Engineer: The target is a TlpA family protein disulfide reductase from unclassified Bacterioplanoides.

Target sequence: MMESSMLSRLFVLCILFSSFTINALEINDDVPPEVASVLELDENKITIIDFFASWCVSCRVELPEVSALTPQLDSAQVDVIGINVDEEVQEGLEYIQSFDATGGLNFRVVMDTEQSLIEAFGPLGMPALYYLHQGKVKAMHLGAVANISAVIRDDLNKLGYR

Starting minibinder: MSEKIKISKEELRKRYGKKPKNKRKWAFMIIDYIYIENGDELPGKKVTRTESGPDSVIIYYADGSKFILEFEDDYIYVEFEE

Modelled complex:
Amino acid sequence: MMESSMLSRLFVLCILFSSFTINALEINDDVPPEVASVLELDENKITIIDFFASWCVSCRVELPEVSALTPQLDSAQVDVIGINVDEEVQEGLEYIQSFDATGGLNFRVVMDTEQSLIEAFGPLGMPALYYLHQGKVKAMHLGAVANISAVIRDDLNKLGYR
Amino acid sequence: MSEKIKISKEELRKRYGKKPKNKRKWAFMIIDYIYIENGDELPGKKVTRTESGPDSVIIYYADGSKFILEFEDDYIYVEFEE
Repeated sequence: MMESSMLSRLFVLCILFSSFTINALEINDDVPPEVASVLELDENKITIIDFFASWCVSCRVELPEVSALTPQLDSAQVDVIGINVDEEVQEGLEYIQSFDATGGLNFRVVMDTEQSLIEAFGPLGMPALYYLHQGKVKAMHLGAVANISAVIRDDLNKLGYR
Repeated sequence: MSEKIKISKEELRKRYGKKPKNKRKWAFMIIDYIYIENGDELPGKKVTRTESGPDSVIIYYADGSKFILEFEDDYIYVEFEE
């Protein structure tokens, strides 16, 4: 009688440990609730995530274009969040601060010092751009893209912006 | 027409001044490196999915092309398939 109950408890624990795997987010995957909470995602908006690091040469070219675009987007429909993934937090902060001379970055920046956000998304390229809507990954870009402002506008139109 | 490129891990480490800790961080460095080498020749490709194996990464693009990384001890092989 009690032997079967003990065995059942041990089995559940083993399953829980075995089930804990981190997978890269793909198109149409659910955004993990903890990630949504940390980023303060609004399900009713399209959220653009832009992963970047201070050592990424192509990020330096892309970030000013995303920054300049951000105030031109309707903030009732779109949020933009930059996520800095520098392992040395001071390098990330100095990099972000280096934009102050030209007006700063016009989007919210989250410091992912513990690497938990980038591990949850699991991108296989940098810079990495994600479109989140209604709790799901809708689109993604990996690596630098020419004319990112036009690309983002086209992607937003396909997602129903405006 | 695919093009296969062999990249030295030591050359990447010298160029970036860092040693990536895992396959994902190697892929980050390689994607940025290829941007540097090609400039604006990698226009606006939208990703449809990615695959990651023990020694490989494949990025599938919406136009049907692929970006393939194969990791060896000292080298990484990069291939673009149109």

Analyst: All structures and binding effects here are computed, so however plausible, they remain unmeasured predictions.

Engineer: What does R24Y look like alongside two other swaps, as R24->Y + I36->V + D40->N?

Analyst: It is predicted to bind worse, with no reliable pose. In the binder's second helix, R24 pairs with target E119 and I36 rests against target V57, while loop residue D40 grazes target A146. Losing charge and bulk may hurt, but the swaps can't be separated.

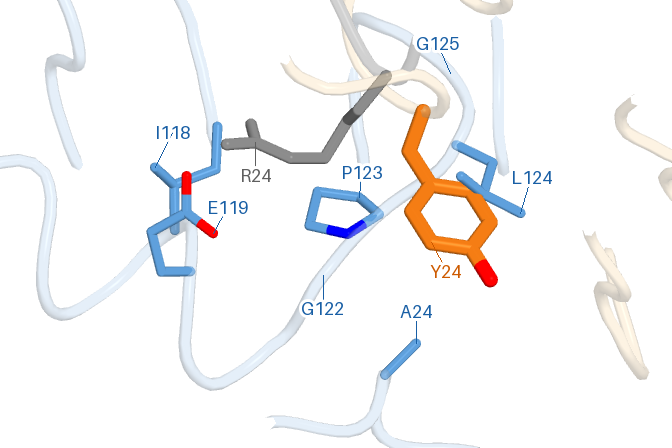
R24->Y overlaid on the parent's pose near target E119, P123 and L124, with the old side chain gray, the new one orange and target residues blue. These views use one predicted model apiece and draw its polar contacts as dashes; the text goes by what most predictions agree on, which may be fewer bonds.

Engineer: And K18->M, in a binder loop?

Analyst: Predicted affinity rises, making this the new parent. Lysine lies against target W55 and forms a salt bridge with target E91. Methionine keeps only the tryptophan contact, suggesting that a nonpolar partner for that ring matters more than the charge pair.

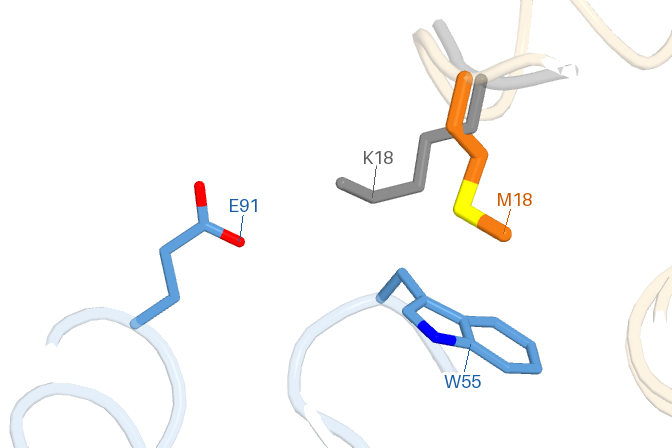
K18->M beside target W55 and E91.

Engineer: What about G44->S, in a later loop?

Analyst: It is predicted to destabilize the complex severely, and no dependable pose emerges. The glycine backbone hydrogen-bonds to target H141 and L142. Serine may disturb that arrangement, though how is unclear.

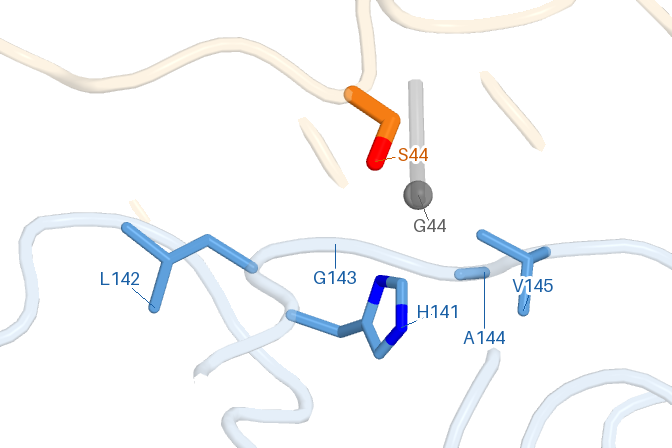
G44->S near target H141, L142 and G143.

Engineer: How does D32->F fare, in the second helix?

Analyst: It comes out far behind in the prediction, without a trustworthy pose. Aspartate touches target C56 and hydrogen-bonds to target S58 and the backbone of both V57 and S58. A phenyl ring cannot make those bonds and probably crowds the site.

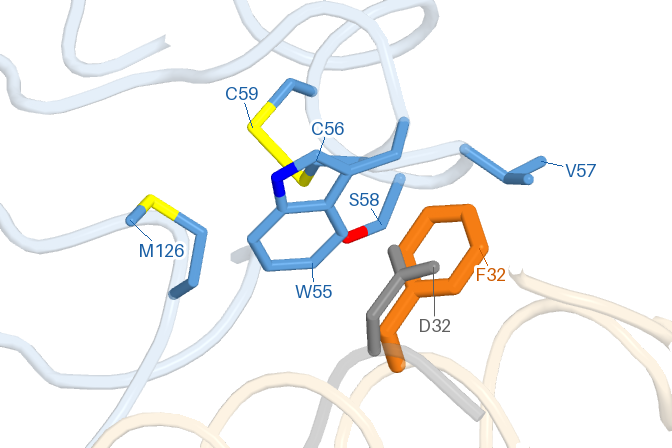
D32->F overlaid on the parent's pose by target C56, V57 and S58.

Engineer: What happens with K45->H + E51->V?

Analyst: Predicted affinity falls steeply, and the pose becomes uncertain. Binder loop residue K45 only brushes target M140 through L142, and strand residue E51 hardly reaches target L124. Such light contacts don't explain the loss.

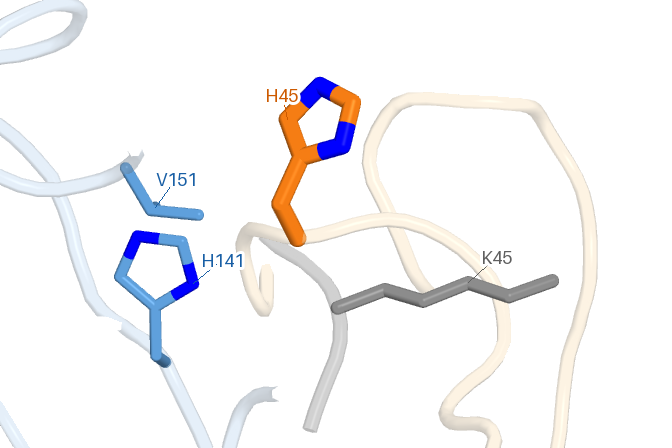
K45->H overlaid on the parent's pose near target H141 and V151.

Engineer: And A27->F + K46->V?

Analyst: That design is predicted to bind much worse, with no credible pose. The binder's helical A27 just reaches target L124, so a ring might not fit. Its loop residue K46 lies on target H141 and pairs with target D155, a bridge valine cannot make. Either swap could be responsible.

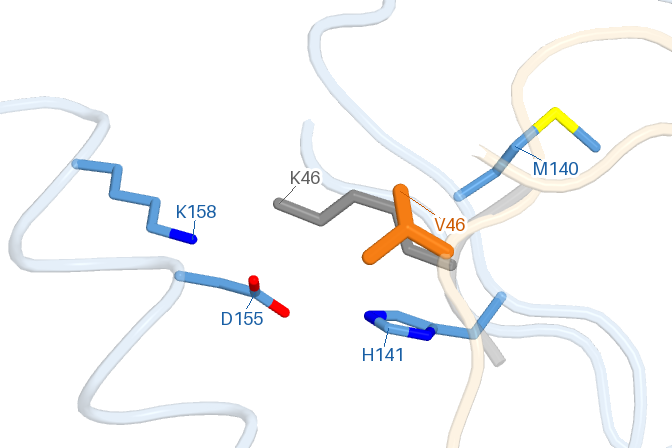
K46->V overlaid on the parent's pose near target H141, D155 and K158.

Engineer: What does F28->M do in the second helix?

Analyst: It is predicted to stabilize the complex greatly and becomes the parent. Phenylalanine contacts target W55, I118 and P123 through M126. Methionine keeps these except W55 and L124, while binder A27 and I59 settle against L124. A flexible chain plausibly fits this nonpolar patch better than a rigid ring.

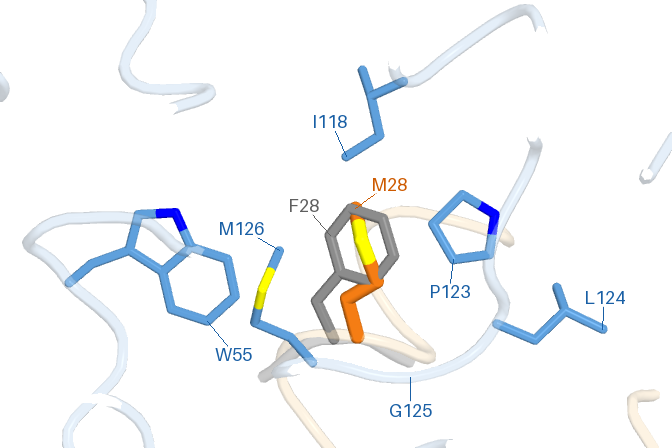
F28->M among target W55, I118, P123 and M126.

Engineer: What about M28->Y + Y35->T?

Analyst: The pair comes out far behind in the prediction. Tyrosine at 28 keeps methionine's partners and adds target W55, but restores a ring. Farther along the helix, Y35 spans target S58, V61 and A144, whereas threonine reaches only S58. Both the ring and the lost coverage could contribute.

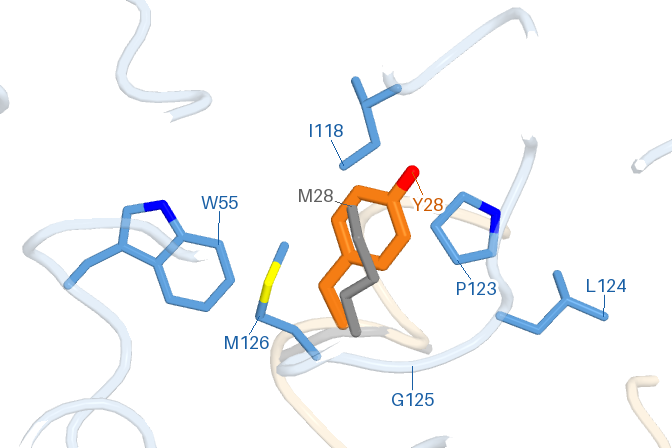
M28->Y among target W55, I118, P123 and M126.

Engineer: How does G44->S behave on this parent?

Analyst: Predicted affinity again falls sharply, with no reliable pose. Here the glycine has no consistent target contact, so broken hydrogen bonds can't be the whole explanation. Serine may shift the loop's shape.

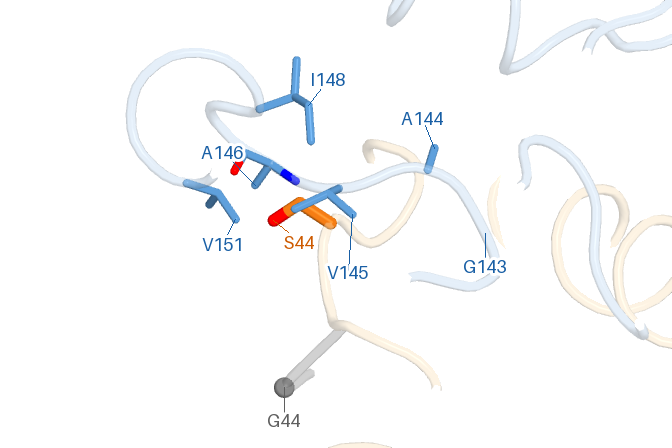
G44->S overlaid on the parent's pose near target A144, V145 and V151.

Engineer: And K25->R, in the second helix?

Analyst: Predicted affinity is essentially level, so the parent stays. Lysine's salt bridge to target E87 gives way to arginine's hydrogen bond with target Q115 and contact with target I118. The exchange appears even.

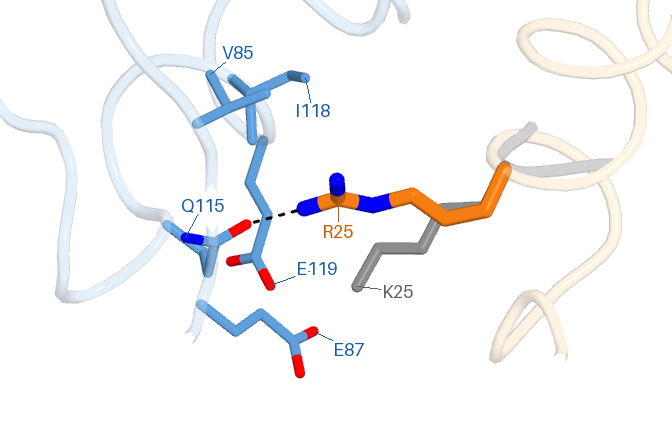
K25->R near target E87, Q115 and I118.

Engineer: Does P54->G change anything?

Analyst: It is predicted to bind about as well, and isn't kept. Neither residue in this binder loop holds a steady contact with the target, which fits the indifference.

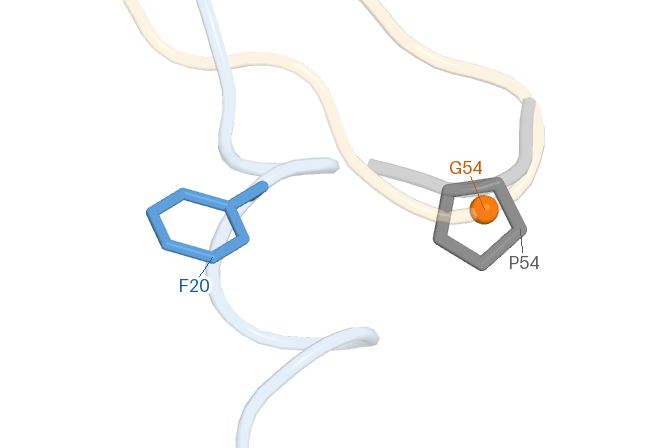
P54->G with target F20 nearby.

Engineer: What comes of P43->S + K46->L + T48->E?

Analyst: This design is predicted to bind better, and all three swaps carry forward. In the binder's loop, proline makes no lasting contact, whereas serine meets target V145 and hydrogen-bonds to the backbone of target A146. Leucine still lies on target H141, giving up a backbone bond there and the bridge to target D155, but removing a like charge near target K158. Strand position 48 skims target I27 either way. No swap earns sole credit, though lysine at 46 seems dispensable.

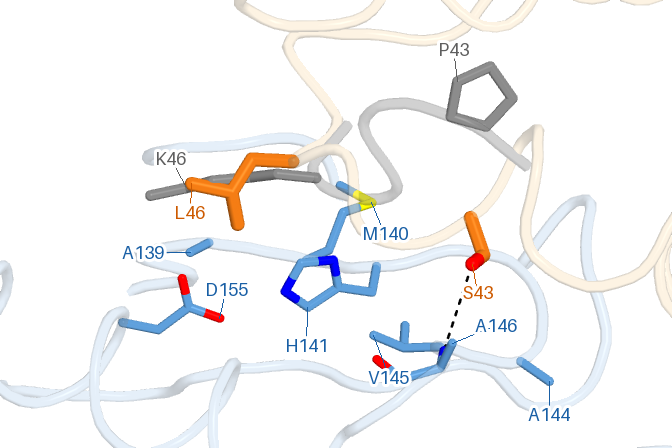
K46->L and P43->S near target H141, V145, A146 and D155.

Engineer: And G44->D + V47->N, in the same loop?

Analyst: Together they are predicted to destabilize the complex heavily. Asparagine keeps valine's backbone bond to target M140 and its contacts with target M140 and L142, even adding a bond to the L142 backbone. Aspartate, like glycine, only grazes target V145, and binder S43 loses its bond to target A146. Polar groups may be costly on this greasy surface, but neither swap is isolated.

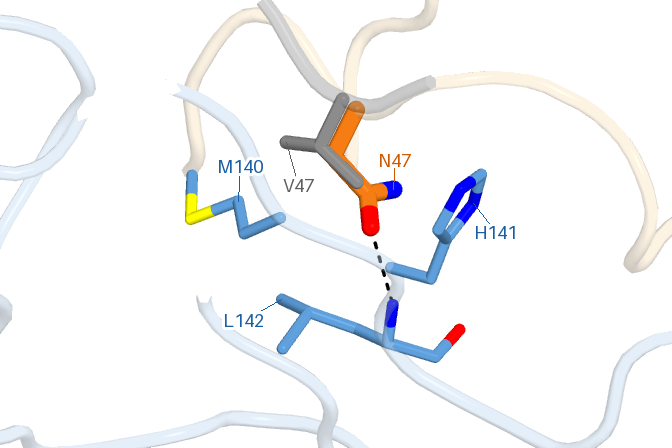
V47->N against target M140, H141 and L142.

Engineer: What about E48->L, in the second strand?

Analyst: The prediction shows a tie, and glutamate stays. Both side chains scarcely reach target I27, so leucine probably has little to bury.

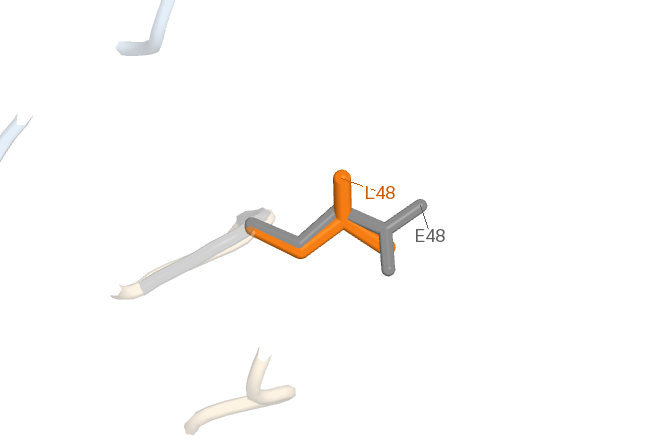
E48->L, with no target residue close enough to be drawn.

Engineer: How about G44->I + E51->I?

Analyst: It comes out ahead in the prediction, and both swaps are kept. Where glycine only brushes target H141 and V145, isoleucine packs against target V151. Position 51 stays marginal to target L124. Binder Y35 gains target V61, and binder D40 takes over from S43 in bonding to the target A146 backbone. The new nonpolar contact is a plausible cause, though unproven, and position 44 evidently can take a side chain.

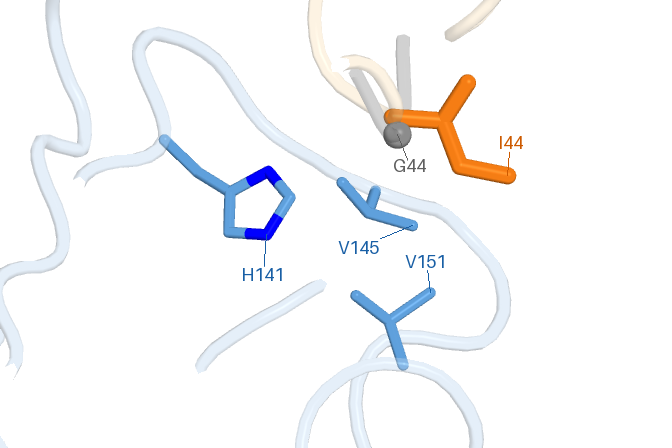
G44->I near target H141, V145 and V151.

Engineer: Which design is best overall, and what does this target want?

Analyst: That last design, which has a confident modelled interface and is predicted to bind far better than the start.

Final sequence: MSEKIKISKEELRKRYGMKPKNKRKWAMMIIDYIYIENGDELSIKLVERTISGPDSVIIYYADGSKFILEFEDDYIYVEFEE

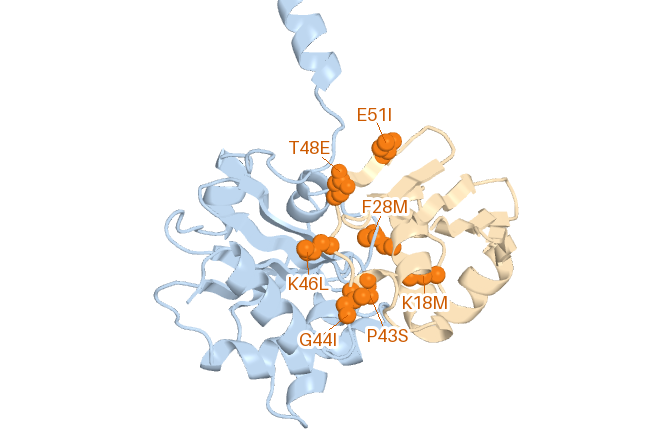
The final complex, with the target pale blue, the binder pale orange and side chains that differ from the start as orange spheres.

Analyst: The predictions favor a binder helix with flexible, nonpolar M28 against target I118, G125 and M126, and D32 hydrogen-bonding to target V57 and S58. Methionine at 18 suits target W55. The best design also retains small A27 beside target L124 and broad Y35 across target S58, V61 and A144.

Along target M140 through V151, they favor a loop combining backbone hydrogen bonds with nonpolar I44, L46 and V47, plus polar D40 and S43 bonding to the target backbone, though support for these comes from combined swaps or retained contacts. The salt bridges from positions 18, 25 and 46 look expendable, and positions 48 and 54 seem tolerant. The predictions argue against rings at 28 or 32 and serine at 44, and, less certainly, against shrinking Y35 or placing polar side chains at 44 and 47.